# A helical minibinder against a DUF2325 domain

The binder covers a mixed surface on the DUF2325 domain-containing protein of Aceticella autotrophica: two helices, the strands beside them, and a loop bearing an arginine and a tryptophan. It is an 85-residue minibinder that meets this surface mainly through its third helix. However plausible they look, the structures and binding effects here are all computed, and none is measured.

Target sequence: MSAMIIGGDKLGNIYKNLEKNGYKIVKHITGRKKREIEGGIPCDVDTVFVFIDYVKHEIVNIIKKEGKKRNLKMVFVKRSWSHIAEEVENINV

Starting binder: SISEIVRRLADEFVEHIANNEFDPNSPFFQELRNSLSKSEIIDMLMLVEIKFSEYASEKGLSEEEVEEKLNKGGKVILAVLRSMQ

Computed backbone of the complex, before any changes:
């Protein structure tokens, strides 16, 4: 499976975790500037991960339209647990 | 291999979240404590979030359902991690 990542600028091991889950990462953009999506979704991508905490709504909408047109798998990820890692690491350091 | 154990436990954790099974003393969470270090559990959390988001997309769960289930999952895993000190 080949994936594009949108957002997640400081999500640590995102590449390693997606590769463990069987994804080859073809492209990663911040999702904050419209220029980043001018080339569209690469033709060899079948899955798009959107880390919604860091992506402009306008860019999400543009990517949703292209994904629907190409029948791509769209996965919207909210990093609900990022604070847990920090709390445990800070307490135990 | 530890990578295979982590992937299997992450898949199982997704199943528990999906089924609202959040007892930190259940056999699954006991196995989690016994199989992984605290650091390995922390490293697994992003994998679980990603896998659950894939499940939620496939099943068409609402944003509210996803947030509620992840919040409860976060509470149970924090209780597990705190018990390992």
């Amino acid at each position: 499976m080949s994936a594009m990542i949108i957002g997640g600028d400081k999500l640590g091991n995102i590449y390693k975790n997606l590769e463990k889950n069987g994804y080859k990462i073809v492209k990663h953009i911040t999702g904050r500037k419209k220029r980043e999506i001018e080339g569209g979704i690469p033709c060899d991508v079948d899955t798009v991960f959107v880390f919604i905490d860091y992506v402009k709504h306008e860019i999400v909408n543009i990517i949703k339209k292209e994904g629907k047109k190409r029948n791509l798998k769209m996965v919207f990820v909210k990093r609900s647990w990022s604070h847990i890692a920090e709390e445990v690491e800070n307490i135990n350091v | 291999s530890i990578s295979e154990i982590v992937r299997r436990l992450a898949d199982e954790f997704v199943e528990h979240i999906a089924n609202n099974e959040f007892d930190p003393n259940s056999p699954f969470f006991q196995e989690l404590r016994n199989s992984l270090s605290k650091s390995e559990i922390i490293d697994m959390l992003m994998l679980v979030e990603i896998k659950f988001s894939e499940y939620a997309s496939e099943k068409g769960l609402s944003e509210e359902e996803v947030e509620e289930k992840l919040n409860k999952g976060g509470k149970v895993i924090l209780a597990v991690l705190r018990s390992m000190q």

Each trial makes replacements in the baseline, the best binder so far, and is compared with it.

## Trial 1: L47->I, K51->A and E54->M

In the binder's third helix, L47 rests on the target's N17 and K51 hydrogen-bonds to N21. E54 hydrogen-bonds to the target's N21 and Y23, forms a salt bridge with K73, and lies against Y23, F49 and V75.

With all three replaced, predicted binding is weaker. I47 only grazes N17, A51 has no lasting contact, and M54 keeps the packing without the polar bonds. Losing that polar network probably matters, though no single replacement can be blamed.

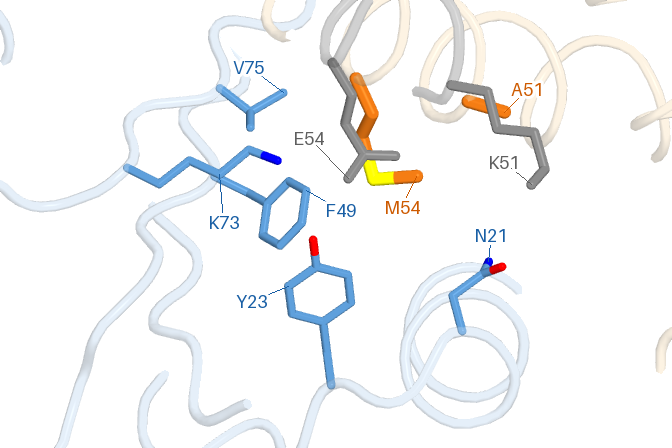
E54->M and K51->A near the target's N21, Y23, F49, K73 and V75, with old side chains gray, new ones orange and target residues blue. The close-ups each come from a single predicted structure, whose polar contacts are dashed; only those that persist from model to model count as bonds in the text.

## Trial 2: M46->E and E67->Y

M46, in the third helix, lies against the target's N13, I14, N17 and R79. E67, in the fourth, forms a salt bridge with the target's K78.

Computed binding goes down sharply, and no reliable pose emerges. Putting a charge beside I14 and removing a salt bridge could both be costly, but there are no new contacts to check this against.

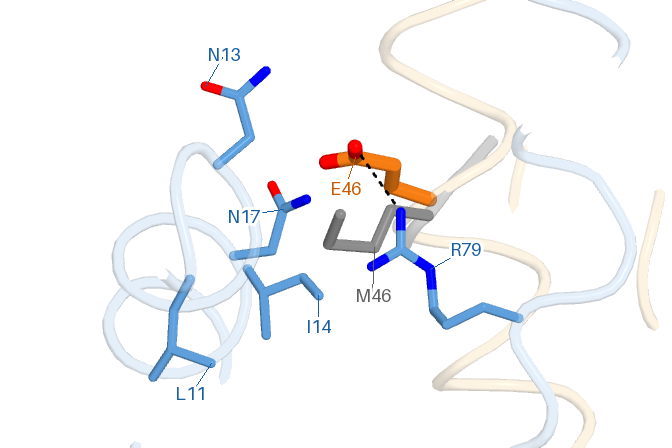
M46->E with the target's L11, N13, I14, N17 and R79.

## Trial 3: S57->T, L70->M and M84->G

S57, in the third helix, hydrogen-bonds to the backbone of the target's M74. In the fourth, L70 touches the target's S80 and W81 and bonds to W81 through its backbone, while M84 has no persistent contact.

This variant outperforms in silico and becomes the baseline. T57 trades the hydrogen bond for packing on V75, M70 keeps the leucine's contacts, and G84 stays off the target. Elsewhere, the binder's K38 exchanges its bond to the target's N92 for bonds to the backbone of E89 and I91, and the binder's R7 comes near the target's K20. Threonine's extra methyl may suit the valine, but the credit cannot be divided.

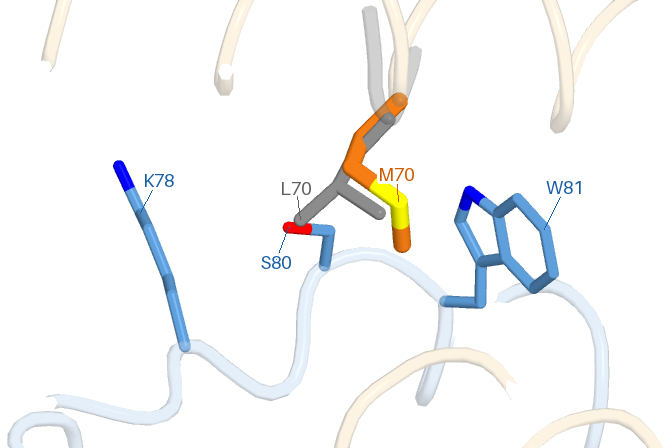
L70->M with the target's K78, S80 and W81.

## Trial 4: R7->Q

R7, in the first helix, lies against the target's K20, bringing positive charges together.

The glutamine variant is expected to be a stronger binder, and it is carried forward. Q7 hydrogen-bonds to the target's N17 and N21. The neutral amide probably relieves repulsion while giving the asparagines a partner that can both donate and accept hydrogen bonds.

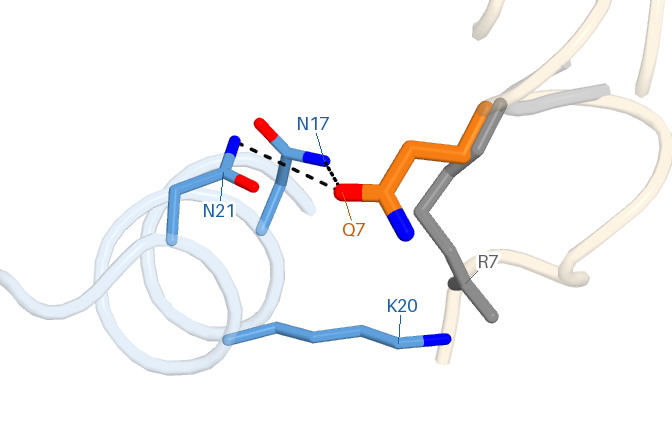
R7->Q with the target's N17, K20 and N21.

## Trial 5: I41->R and E49->Y

Both sit in the third helix. I41 touches the target's V88. E49 lies against the target's R79 and W81, forms a salt bridge with R79, and hydrogen-bonds to the backbone of S80 and W81.

Predicted binding is much weaker, so the baseline stands. The binder shifts: R41 bonds to the backbone of the target's V93, and Y49 lies along V75, F76, V77 and W81, bonding to the F76 backbone. The binder's F13 and I17 lose W81. The new contacts apparently cannot make up for the lost loop bonds and hydrophobic packing.

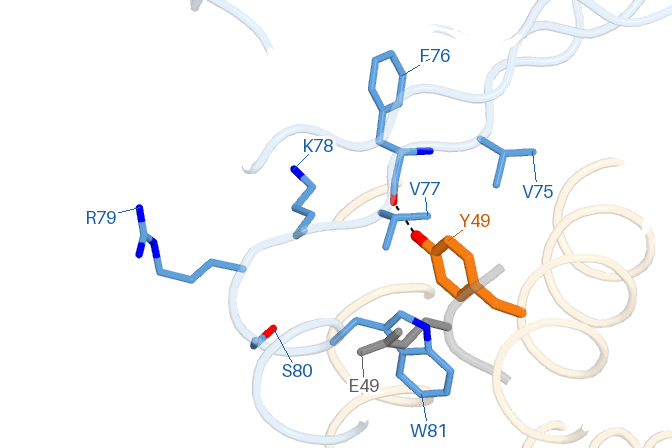
E49->Y with the target's stretch from V75 to W81.

## Trial 6: S1->F and I42->D

S1, at the binder's N terminus, makes a backbone hydrogen bond to the target's N13. I42, in the third helix, sits against the target's V88 and E89.

The pair is predicted to weaken binding greatly and is dropped. F1 keeps the backbone bond, while D42 merely brushes the target's A85. The aspartate is the likelier culprit, since it gives up hydrophobic packing and brings a negative charge toward E89, but it is not tested alone.

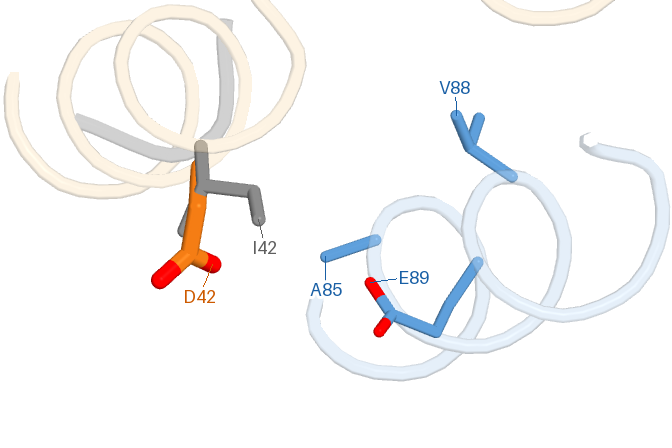
I42->D with the target's A85, V88 and E89.

## Trial 7: E49->D and S53->T

E49 holds the target's R79 and the backbone of S80 and W81. S53, one helical turn along, touches the target's V77.

The variant underperforms badly in silico, with no dependable pose. Aspartate keeps the charge but may be too short to reach the loop, and branched threonine may crowd V77. Either could be responsible.

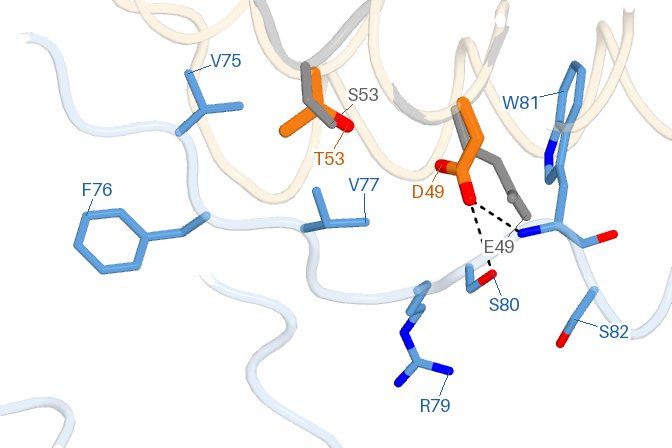
E49->D and S53->T with the target's V75 to V77 and R79 to S82.

## Trial 8: S53->A and L78->Q

S53 touches the target's V77, and L78, in the fourth helix, leans on the target's E87.

Computed binding goes up, and both replacements join the baseline. A53 still meets V77, while Q78 lies against the target's I84 and hydrogen-bonds to E87. Alanine favors a helix and suits a nonpolar neighbor, and glutamine offers the carboxylate a donor that leucine lacks. Either or both may explain the gain.

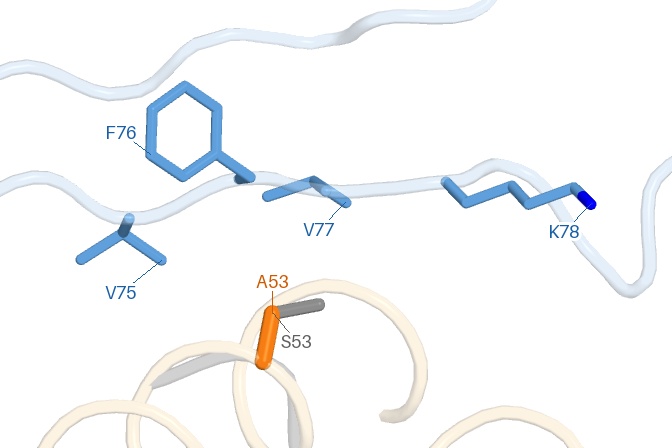
S53->A with the target's V75, F76, V77 and K78.

## Trial 9: L47->Y

In this baseline, the binder's L47 fits against the target's I14 and N17.

The tyrosine variant is expected to be a weaker binder and is set aside. Y47 touches only N17, and the binder's Q7 loses its hydrogen bond to that residue. Leucine's shape seems to fit better here, consistent with isoleucine's poor contact in trial 1.

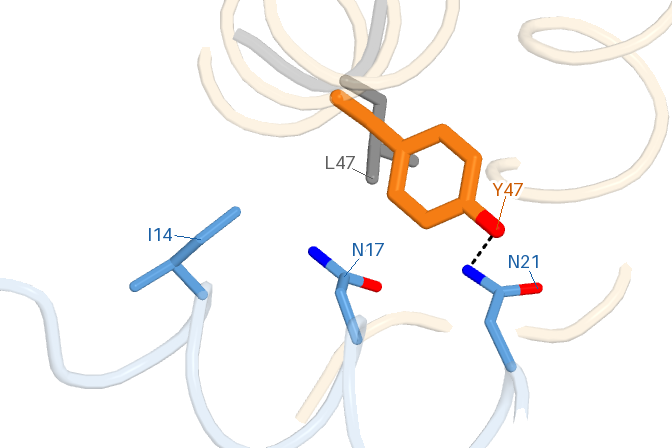
L47->Y with the target's I14, N17 and N21.

## Trial 10: E49->Q

The binder's E49 pairs with the target's R79 and accepts hydrogen bonds from the backbone of S80 and W81.

This replacement alone is predicted to weaken binding severely, leaving no trustworthy pose. Glutamine has nearly the same shape, so the charged carboxylate appears essential. Together with the tyrosine and aspartate variants, this suggests the loop needs both glutamate's charge and its reach.

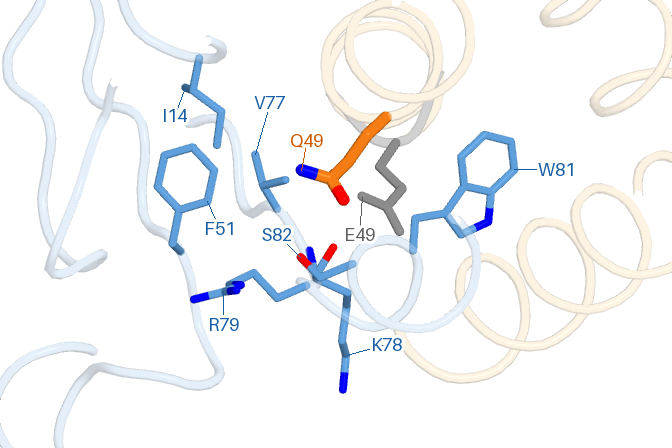
E49->Q with the target's I14, F51, V77, K78, R79, W81 and S82.

## Trial 11: V48->M and I50->L

In the third helix, V48 touches the target's W81, and I50 nestles against the target's I14 and F51.

Predicted binding is weaker, and neither is kept. M48 still meets W81, but L50 moves over to the target's L18 and F49. The binder's I77 gains contact with W81, while its L45 loses W81 and its L47 loses N17. Shape, beyond hydrophobicity alone, probably matters in this close packing.

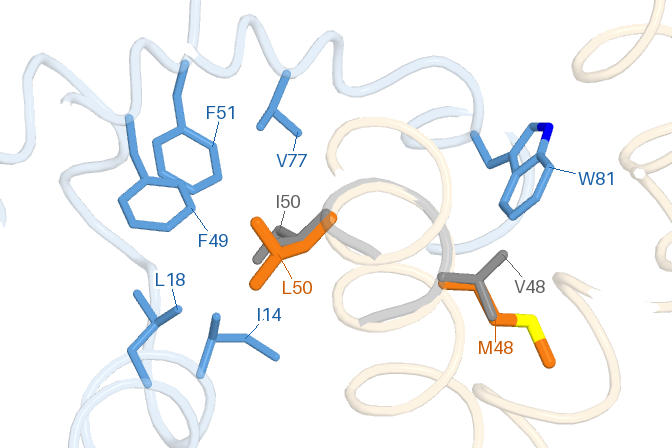
I50->L and V48->M with the target's I14, L18, F49, F51, V77 and W81.

## Trial 12: S1->R

The binder's S1 bonds through its backbone to the target's N13.

With arginine, computed binding goes down, and serine stays. R1 has no stable contact, and the binder's I2 and Q7 both lose the target's N17. The terminus seems to come loose. Size alone is an unlikely cause, since phenylalanine kept the backbone bond in trial 6.

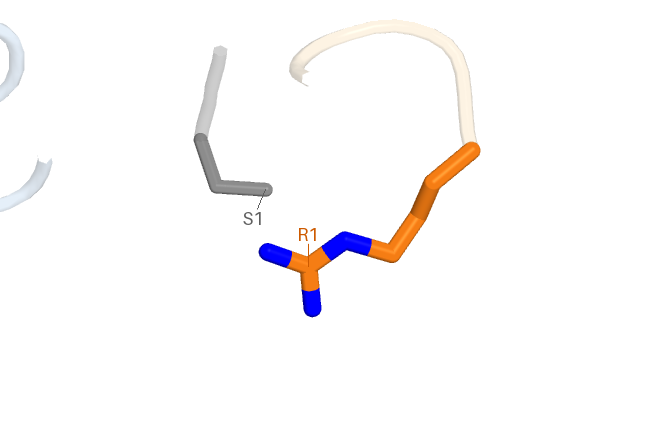
S1->R, with the old binder laid onto the new pose and no target residue near enough to draw.

## Trial 13: M46->H

The binder's M46 now lies among the target's L11, I14 and R79.

Predicted binding is about the same, so the baseline keeps methionine. H46 retains I14 and R79 but not L11, and the binder's Q7 gains a hydrogen bond to the target's N21. A largely neutral ring seems an adequate substitute.

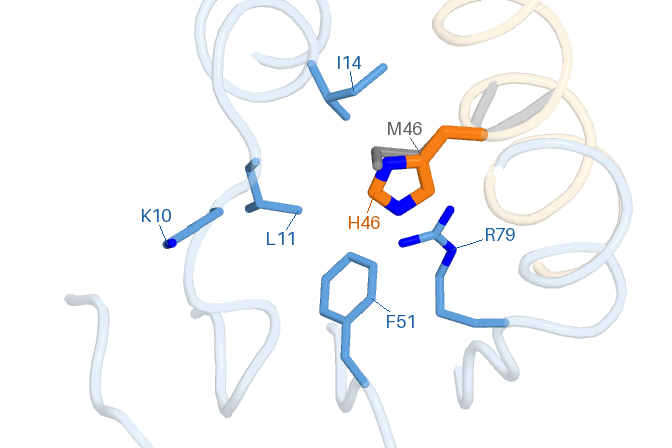
M46->H with the target's K10, L11, I14, F51 and R79.

## Trial 14: F13->L

F13, in the binder's first helix, rests on the target's W81.

The leucine variant performs comparably in silico and is not adopted. L13 also meets W81, suggesting that this contact does not need an aromatic ring.

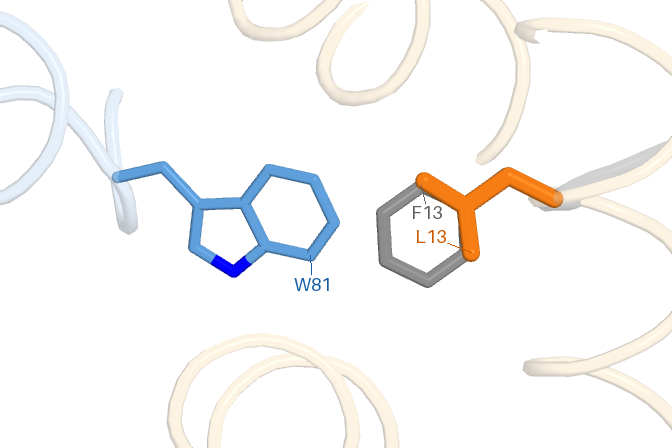
F13->L with the target's W81.

## Trial 15: M46->E

This replacement now comes alone, removing the methionine that touches the target's L11, I14 and R79.

The result is expected to be a weaker binder, and the baseline holds. E46 keeps I14 and R79 and adds a salt bridge to R79, but loses L11, while the binder's S1 loses the target's N13. Histidine gives up L11 without penalty, so the likelier cost is a charge beside hydrophobic I14, near an arginine already paired with the binder's E49.

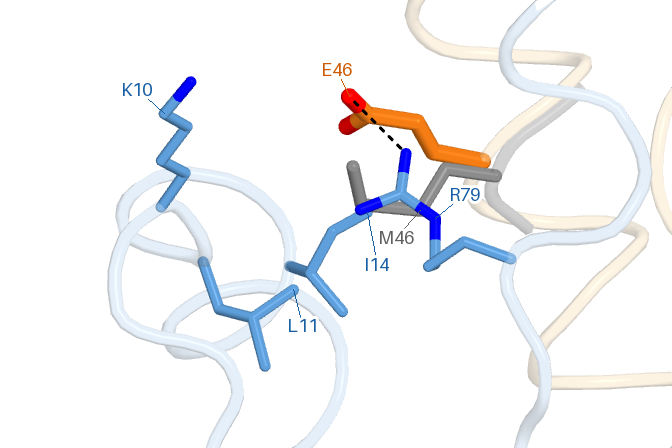
M46->E with the target's K10, L11, I14 and R79.

## Trial 16: L47->F, E58->K and Q78->Y

The binder's L47 touches the target's I14 and N17, E58 forms a salt bridge with the target's K73, and Q78 contacts I84 and hydrogen-bonds to E87.

The combination underperforms in silico and is dropped. F47 meets N13 and N17 but misses I14, as tyrosine did, and K58 has no lasting contact. Y78 keeps glutamine's partners, although the binder's R82 loses its salt bridge to E87 and S1 loses its bond to N13. The lost salt bridges and altered packing plausibly share the blame.

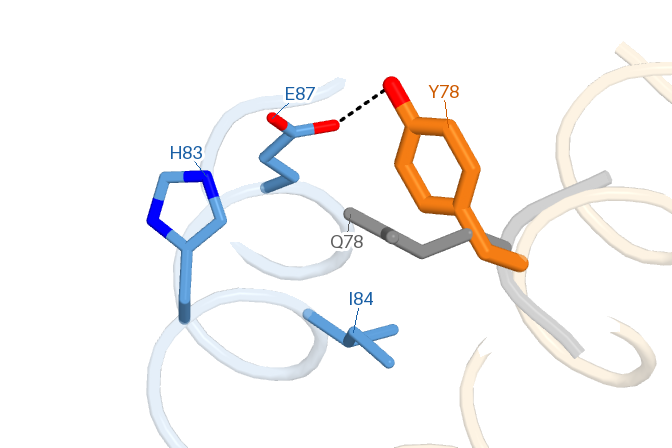
Q78->Y with the target's H83, I84 and E87.

## What this target wants from a binder

The best design is the one from trial 8, carrying R7->Q, S53->A, S57->T, L70->M, L78->Q and M84->G. Its modelled interface is confident, and its predicted binding is much stronger than the starting binder's.

Final binder: SISEIVQRLADEFVEHIANNEFDPNSPFFQELRNSLSKSEIIDMLMLVEIKFAEYATEKGLSEEEVEEKMNKGGKVIQAVLRSGQ

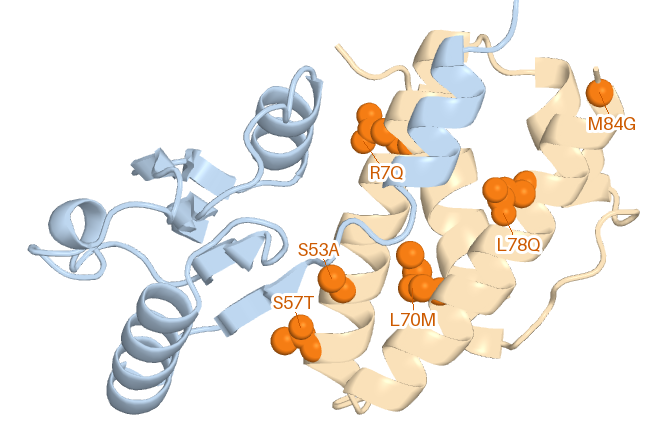
The final complex, with the target pale blue, the binder pale orange and side chains that differ from the start as orange spheres.

Above all, the predictions favor glutamate at binder position 49, engaging the target's R79 and the backbone of S80 and W81. Around it they favor hydrophobic packing: the binder's F13, I17, L45, V48 and M70 on the target's W81, I41 and I42 on V88, and M46, L47 and I50 on I14. Leucine is tolerated at binder position 13 and histidine at 46.

At the edges, they favor a neutral amide at binder position 7, facing the target's N17, and a retained S1. Trials with several replacements give less certain support to a small residue at 53, acids at 54 and 58 facing the target's K73, and a hydrogen-bond donor at 78 facing E87.

The predictions argue against replacing the binder's E49, placing positive charge at 1 or 7, and putting an aromatic ring at 47 or an acid at 46 or, probably, 42.